# Nanobody substitutions against a mercuric transport protein

Target, the periplasmic component of a mercuric transport protein from Alphaproteobacteria: MIRLIGATLVALPLASGGALAAERTVRLTVENMTCATCPIVVERSLKAVPGVDDVTVSMAEKSAIATFDDTKATVPALVDATTQAGFPSAQQR

Starting nanobody (VHH): QVQLVESGGGLVQAGGSLRLSCAASGFTSDDYVVAWYRQAPGKEREWVAAISTVSGSTRYADSVKGRFTISRDNAKNTVYLQMNSLKPEDTAVYYCNVKELLSRGGVGRYWGQGTQVTVSA

Modelled complex:
């Protein structure tokens, strides 16, 4: 996004917004992360959900942080994706 | 049928280098995590390194960081383990492991037969 220059009354995309309002970041507590390859599998299962832009997984904290377009993806879909891969998860605040 | 074929093992002097290969075929998905494990005589199998074939994300065991590099050749569906500055402690059977992310959900898990690496003092 961004950058809008000049007298870009050109109805800056900001006016048509949505992109920033569509991004959401959540932290999931992830169970069963007991193996060395587990963080990569969790990352891939989340990234495979349409609308997920970024994922960071912490083995030490047993957690994953996902940034996603909330018009395309939902927290239940993220939880289902990791659960189907063998890693039950839940949203943490 | 899923096949994992390891190669590149052998005998090398301490300080030397080897490159192991894990060639993968027969998978229904191109999204998989490839890992190398090793097992020395009388010891439990231990993880060495892993790579995502899609994202390129890598992880290494502390004992090999800075000496080993895992990589992938997408055109050949082959994952490599470049082992530099080898030590006698690296002597083991090295196994390729794949976790395949299935399009229907879930994970397929596969092991290769192993390749021997022997590092002489």
């Amino acid at each position: 996004m961004i950058r809008l220059i000049g007298a870009t009354l050109v109805a800056l995309p900001l006016a048509s917004g949505g992109a920033l309002a569509a991004e959401r970041t959540v932290r999931l507590t992830v169970e069963n992360m007991t193996c060395a390859t587990c963080p990569i599998v969790v990352e891939r299962s989340l990234k495979a959900v349409p609308g997920v832009d970024d994922v960071t997984v912490s083995m030490a904290e047993k957690s994953a942080i996902a940034t996603f377009d909330d018009t395309k993806a939902t927290v239940p879909a993220l939880v289902d994706a990791t659960t189907q891969a063998g890693f039950p998860s839940a949203q943490q605040r | 049928q899923v096949q994992l074929v390891e190669s590149g093992g052998g005998l090398v002097q301490a300080g030397g280098s080897l490159r192991l290969s894990c060639a993968a075929s027969g998978f229904t998905s191109d999204d998989y995590v490839v890992a190398w494990y090793r097992q020395a005589p009388g010891k439990e199998r231990e993880w060495v390194a892993a790579i995502s074939t899609v994202s390129g994300s890598t992880r290494y065991a502390d004992s090999v960081k800075g000496r080993f590099t895992i990589s992938r050749d997408n055109a050949k569906n082959t994952v490599y383990l470049q082992m530099n500055s080898l030590k006698p402690e690296d002597t083991a059977v090295y196994y390729c492991n794949v976790k395949e992310l299935l399009s229907r959900g879930g994970v397929g898990r596969y092991w290769g037969q192993g390749t021997q690496v022997t590092v002489s003092a």

The site comprises the target's helical residues T37, I40, V41, E43, R44, S45, Q84 and A85, plus loop residue A36. Numbering is sequential along each chain rather than by an antibody scheme. All structures and outcomes here come from computation, not laboratory measurement. Each candidate is compared with the parent sequence, the best design so far.

## 1. Position 35

The substitution is A to H at position 35, where the CDR1 alanine grazes target T37. As a result, predicted affinity decreases. The model cannot place the nanobody confidently, perhaps because a ring is too bulky here.

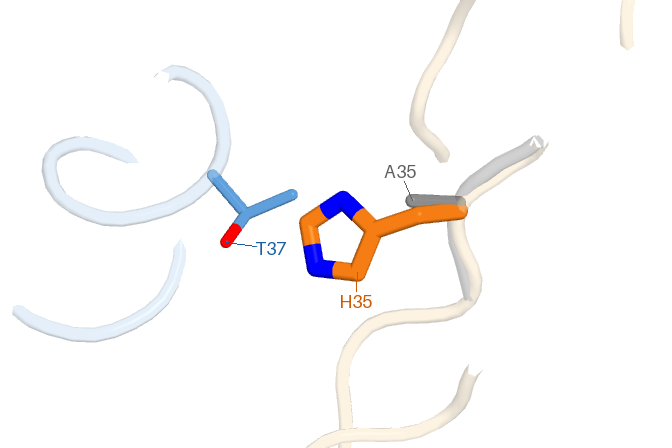
A to H at position 35, laid onto the parent's pose near target T37, with the old side chain gray, the new one orange and target residues blue. Here and below, any dashes link polar atoms that lie close in one sampled model; the text follows the consensus of the predictions, so the two can differ.

## 2. Positions 59 and 107

This candidate combines R to N at position 59 (CDR2) with V to L at position 107 (CDR3). R59 hydrogen-bonds to the target's A36 backbone and rests on its I40; V107 lies against target A85. Adding these substitutions should make binding weaker. No reliable pose emerges. Asparagine's shorter reach or leucine's extra bulk could be responsible.

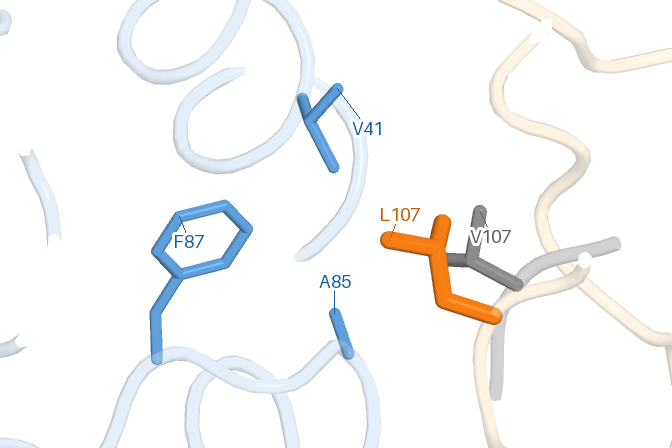
V to L at position 107, with target V41, A85 and F87.

## 3. Positions 55 and 102

The substitutions are S to T at position 55 (CDR2) and L to I at position 102 (CDR3). S55 brushes target E43 and R44, while L102 has no consistent partner. Per the model, the pair probably lowers affinity. The pose becomes uncertain, which such marginal contacts do not explain.

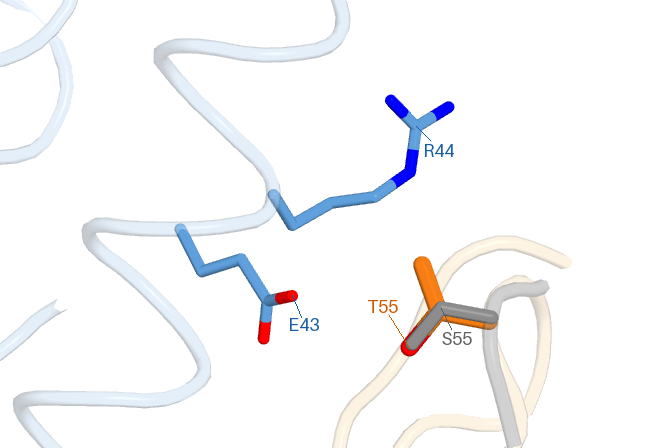
S to T at position 55, with target E43 and R44.

## 4. Positions 52 and 55

CDR2 takes S to L at position 52 and S to R at position 55. The first serine sits against target R44; the second skims target E43 and R44. The predicted change in binding is a decrease. No dependable complex results. Leucine may crowd target R44, or arginine may repel it.

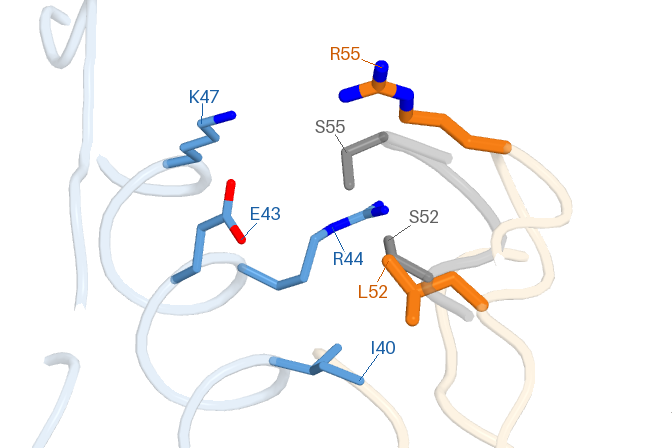
S to L at position 52 and S to R at position 55, with target I40, E43, R44 and K47.

## 5. Positions 31 and 57

Here D to T at position 31 (CDR1) accompanies S to V at position 57 (CDR2). D31 forms a salt bridge with target R44, and S57 lightly touches target I40 and E43. The computed call: binding is down. The placement is unreliable. Neutral threonine cannot keep the salt bridge, a plausible cost, though valine may contribute.

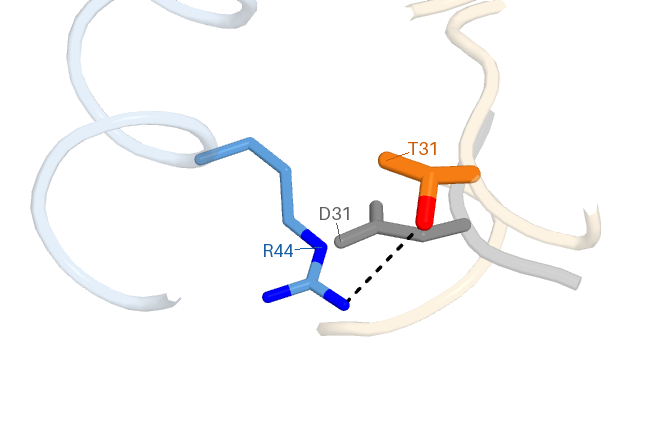
D to T at position 31, with target R44.

## 6. Positions 31 and 52

This candidate has D to S at position 31 and S to I at position 52. Both original residues contact target R44. As a result of the pair, modelled affinity decreases. The pose is unresolved, possibly through lost charge at 31, added bulk at 52, or both.

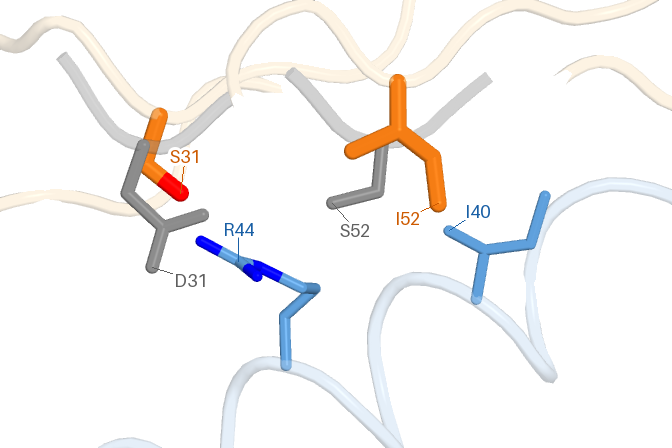
S to I at position 52 and D to S at position 31, with target I40 and R44.

## 7. Position 35

A to P at position 35 replaces the alanine bordering target T37. Adding proline should make binding weaker. The model settles on no convincing arrangement. Proline lacks a backbone NH and may disturb the strand here.

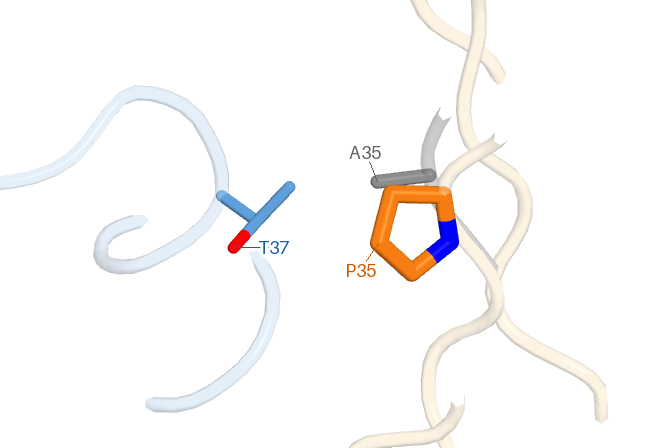
A to P at position 35, with target T37.

## 8. Positions 31 and 109

The substitutions are D to E at position 31, the salt-bridge partner of target R44, and R to I at position 109, a CDR3 residue just reaching target A85. Per the model, they probably lower affinity. The pose is doubtful although position 31 stays acidic. Side-chain length may matter there, or losing R109 may be the cause.

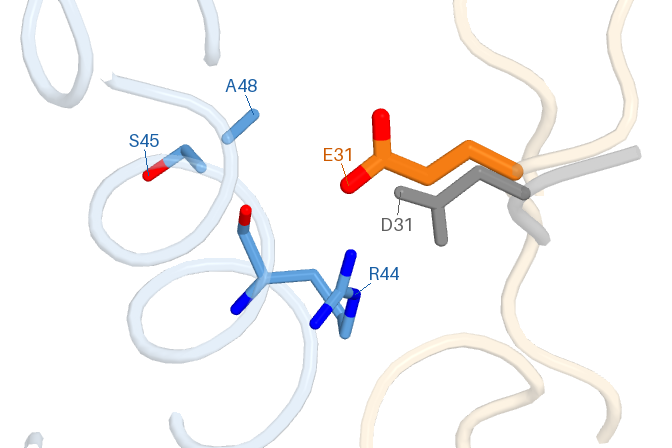
D to E at position 31, laid onto the parent's pose, with target R44, S45 and A48.

## 9. Positions 35 and 52

A to L at position 35 comes with S to A at position 52. The originals graze target T37 and lean on target R44, respectively. The expected change in binding is a decrease. No trustworthy pose appears. Leucine, like histidine, may overfill position 35, though the lost hydroxyl at 52 could also matter.

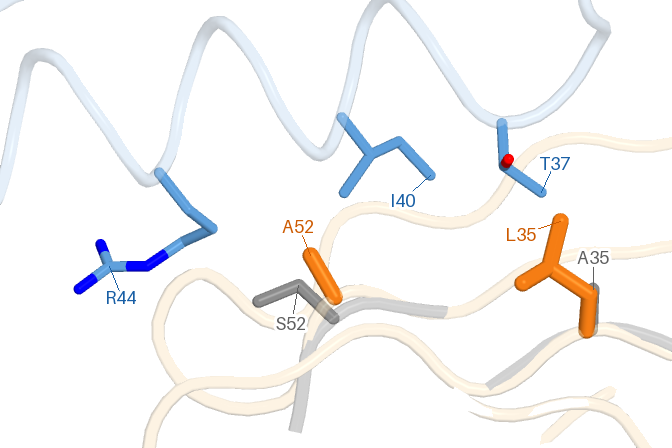
S to A at position 52 and A to L at position 35, laid onto the parent's pose, with target T37, I40 and R44.

## 10. Positions 33 and 50

This candidate pairs V to I at position 33 (CDR1) with A to D at position 50 (CDR2). V33 nestles against target I40 and V41; A50 only brushes target T37 and I40. The model's call: binding is down. The complex is poorly defined. Burying a charge beside target I40 seems the likelier problem, but neither substitution is isolated.

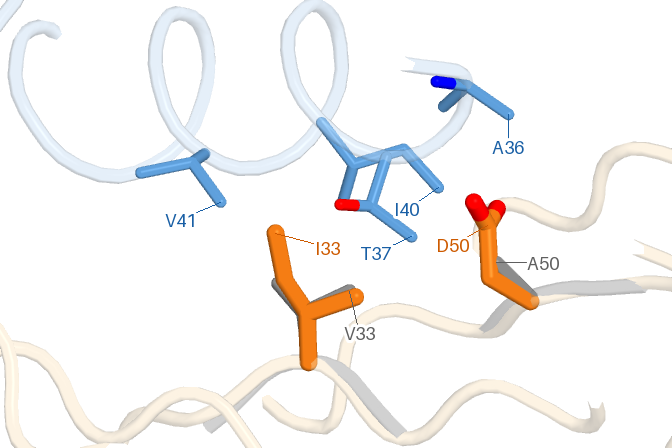
V to I at position 33 and A to D at position 50, laid onto the parent's pose, with target A36, T37, I40 and V41.

## 11. Positions 33 and 59

V to L at position 33 joins R to D at position 59. Both originals touch target I40; V33 also meets target V41, and R59 bonds to the target's A36 backbone. As a result, predicted affinity decreases. The model finds no firm placement. Aspartate cannot replace arginine as a hydrogen-bond donor, and leucine's shape may fit poorly.

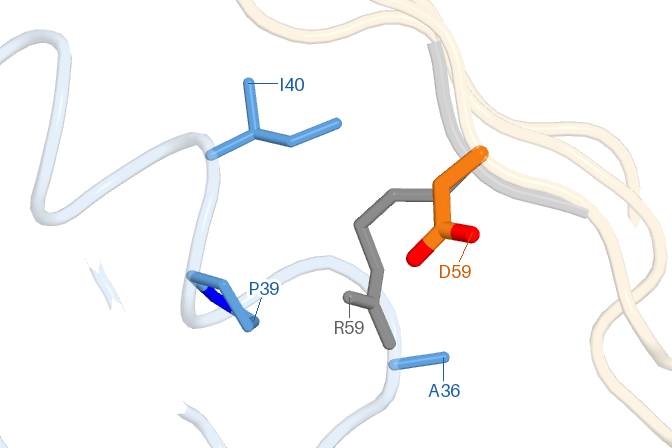
R to D at position 59, laid onto the parent's pose, with target A36, P39 and I40.

## 12. Position 99

The substitution is K to T at position 99 in CDR3, where lysine hydrogen-bonds to target T37 and lies along target V41. Adding it should make binding weaker. The pose is uncertain; the shorter threonine may not compensate for lysine's contacts in this background. The starting design remains the parent sequence.

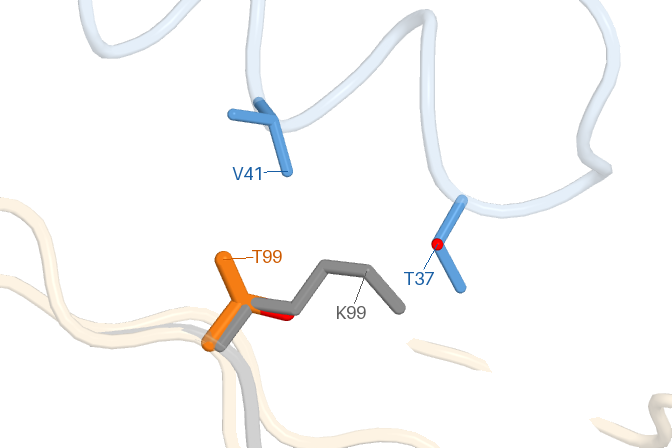
K to T at position 99, with target T37 and V41.

## 13. Positions 32 and 99

K to T at position 99 returns alongside Y to R at position 32, a CDR1 residue with no persistent target contact. Per the model, the pair probably boosts affinity greatly. T99 keeps the contact with target V41 but not the hydrogen bond, and R32 has no stable partner on the target.

Comparison with candidate 12 shows that R32 makes the difference when T99 is present. The contacts do not explain why, though an effect on loop shape is possible. R32 is untested alone. Both substitutions enter the parent sequence.

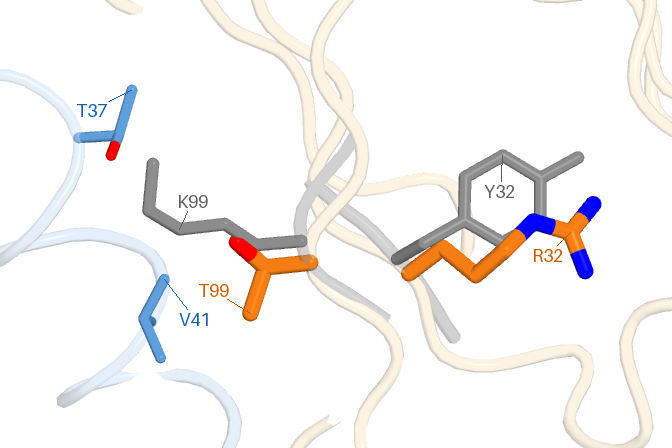
K to T at position 99 and Y to R at position 32, with target T37 and V41.

## 14. Position 50

A to W at position 50 replaces the alanine that scarcely reaches target T37 and I40. The predicted change in binding is a large increase. W50 covers both residues and hydrogen-bonds to the target's A36 backbone. Binder R59 gives up its contacts with target A36 and I40, while binder S52 shifts from target R44 to I40.

Tryptophan probably fills space that alanine leaves empty, offering both a broad nonpolar face and an NH donor. W50 is carried forward.

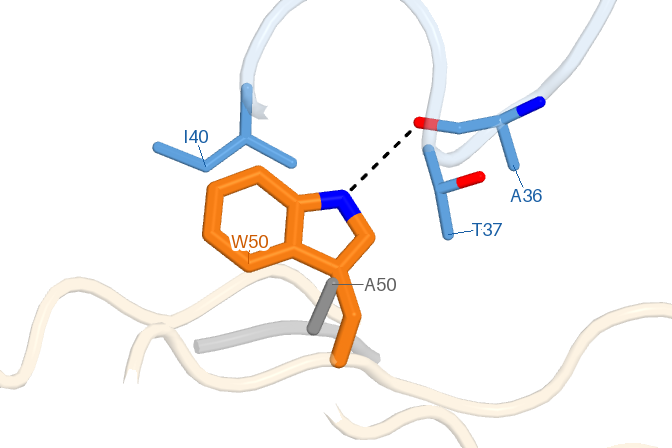
A to W at position 50, with target A36, T37 and I40.

## 15. Position 54

The substitution is V to D at position 54, where the CDR2 valine rests against target R44. The computed call: binding is down. D54 keeps that contact and even adds a salt bridge. Binder D31 already pairs with this arginine, so another carboxylate may not repay the cost of shedding water. V54 stays.

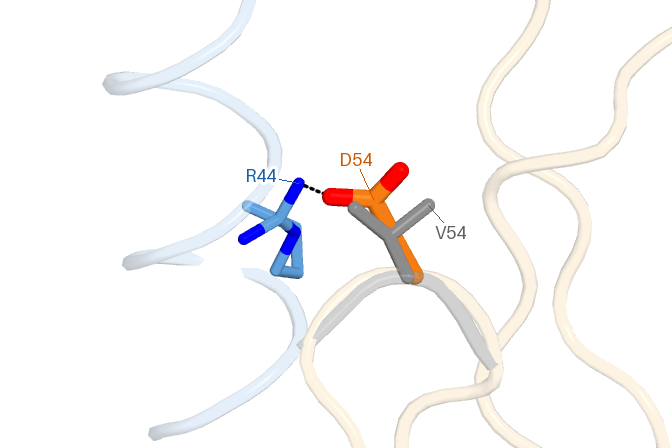
V to D at position 54, with target R44.

## 16. Positions 33 and 57

This candidate combines V to I at position 33 with S to K at position 57. In the parent sequence, V33 contacts target T37, I40 and V41, while S57 has no lasting contact. As a result of the pair, predicted affinity increases.

I33 retains target T37 and I40 but loses V41, and K57 forms a salt bridge with target E43. That charge pair is a plausible source of the gain, although the substitutions are not separated. Both join the parent sequence.

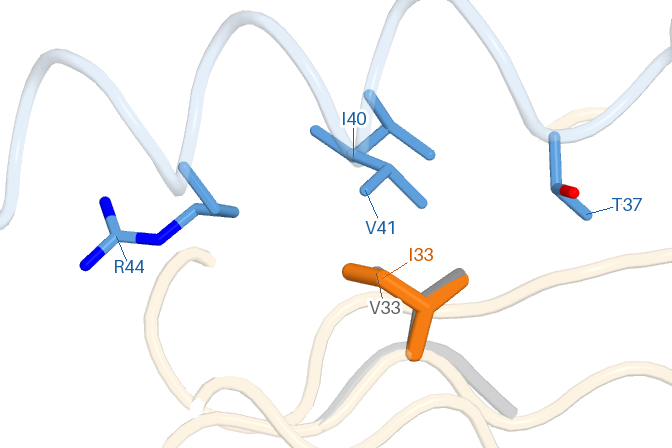
V to I at position 33, with target T37, I40, V41 and R44.

## 17. Positions 105 and 107

CDR3 takes G to R at position 105 and V to S at position 107. G105 skims target Q84, and V107 sits against target A85. Adding these substitutions should make binding much weaker. R105 still only brushes target Q84, S107 merely grazes target Q84 and A85, and binder L101 loses contact with target S45. Losing valine's nonpolar surface, glycine's flexibility, or both may unsettle the loop.

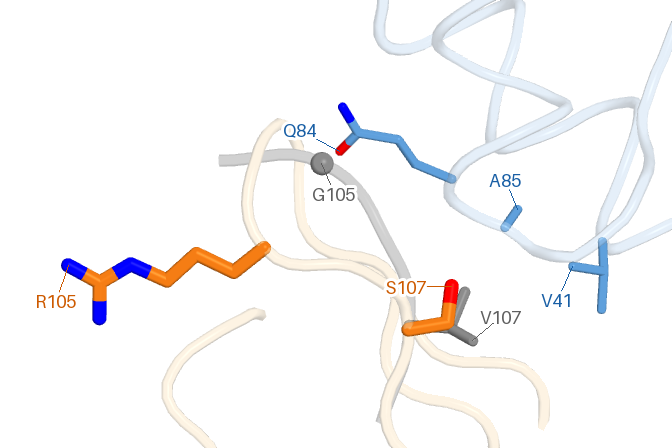
V to S at position 107 and G to R at position 105, with target V41, Q84 and A85.

## What this target wants

Candidate 16 is the best overall, with a confidently modelled interface and predicted binding far stronger than at the start. It carries R32, I33, W50, K57 and T99.

Final sequence: QVQLVESGGGLVQAGGSLRLSCAASGFTSDDRIVAWYRQAPGKEREWVAWISTVSGKTRYADSVKGRFTISRDNAKNTVYLQMNSLKPEDTAVYYCNVTELLSRGGVGRYWGQGTQVTVSA

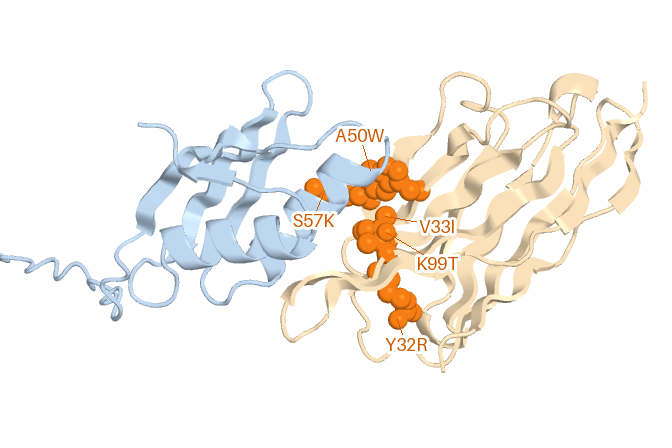
The final complex, with the target pale blue, the binder pale orange and side chains that differ from the start as orange spheres.

The predictions favor largely nonpolar cover over the target's A36, T37, I40 and V41. Binder W50 supplies a large ring and a backbone hydrogen bond, supported by I33, framework W47, small S52 and T99, with T99 favored only alongside R32. Charged target residues suit complementary partners: binder D31 for R44 and binder K57 for E43. Nonpolar binder V54 and L101 also contact target R44, with L101 reaching S45, while binder V107 covers target A85.

The predictions disfavor replacing binder A35 with histidine or proline, or adding an acid at 54. On weaker evidence from paired substitutions, they also discourage replacing binder D31 or S52, placing an acid at 50, or changing G105 and V107 together.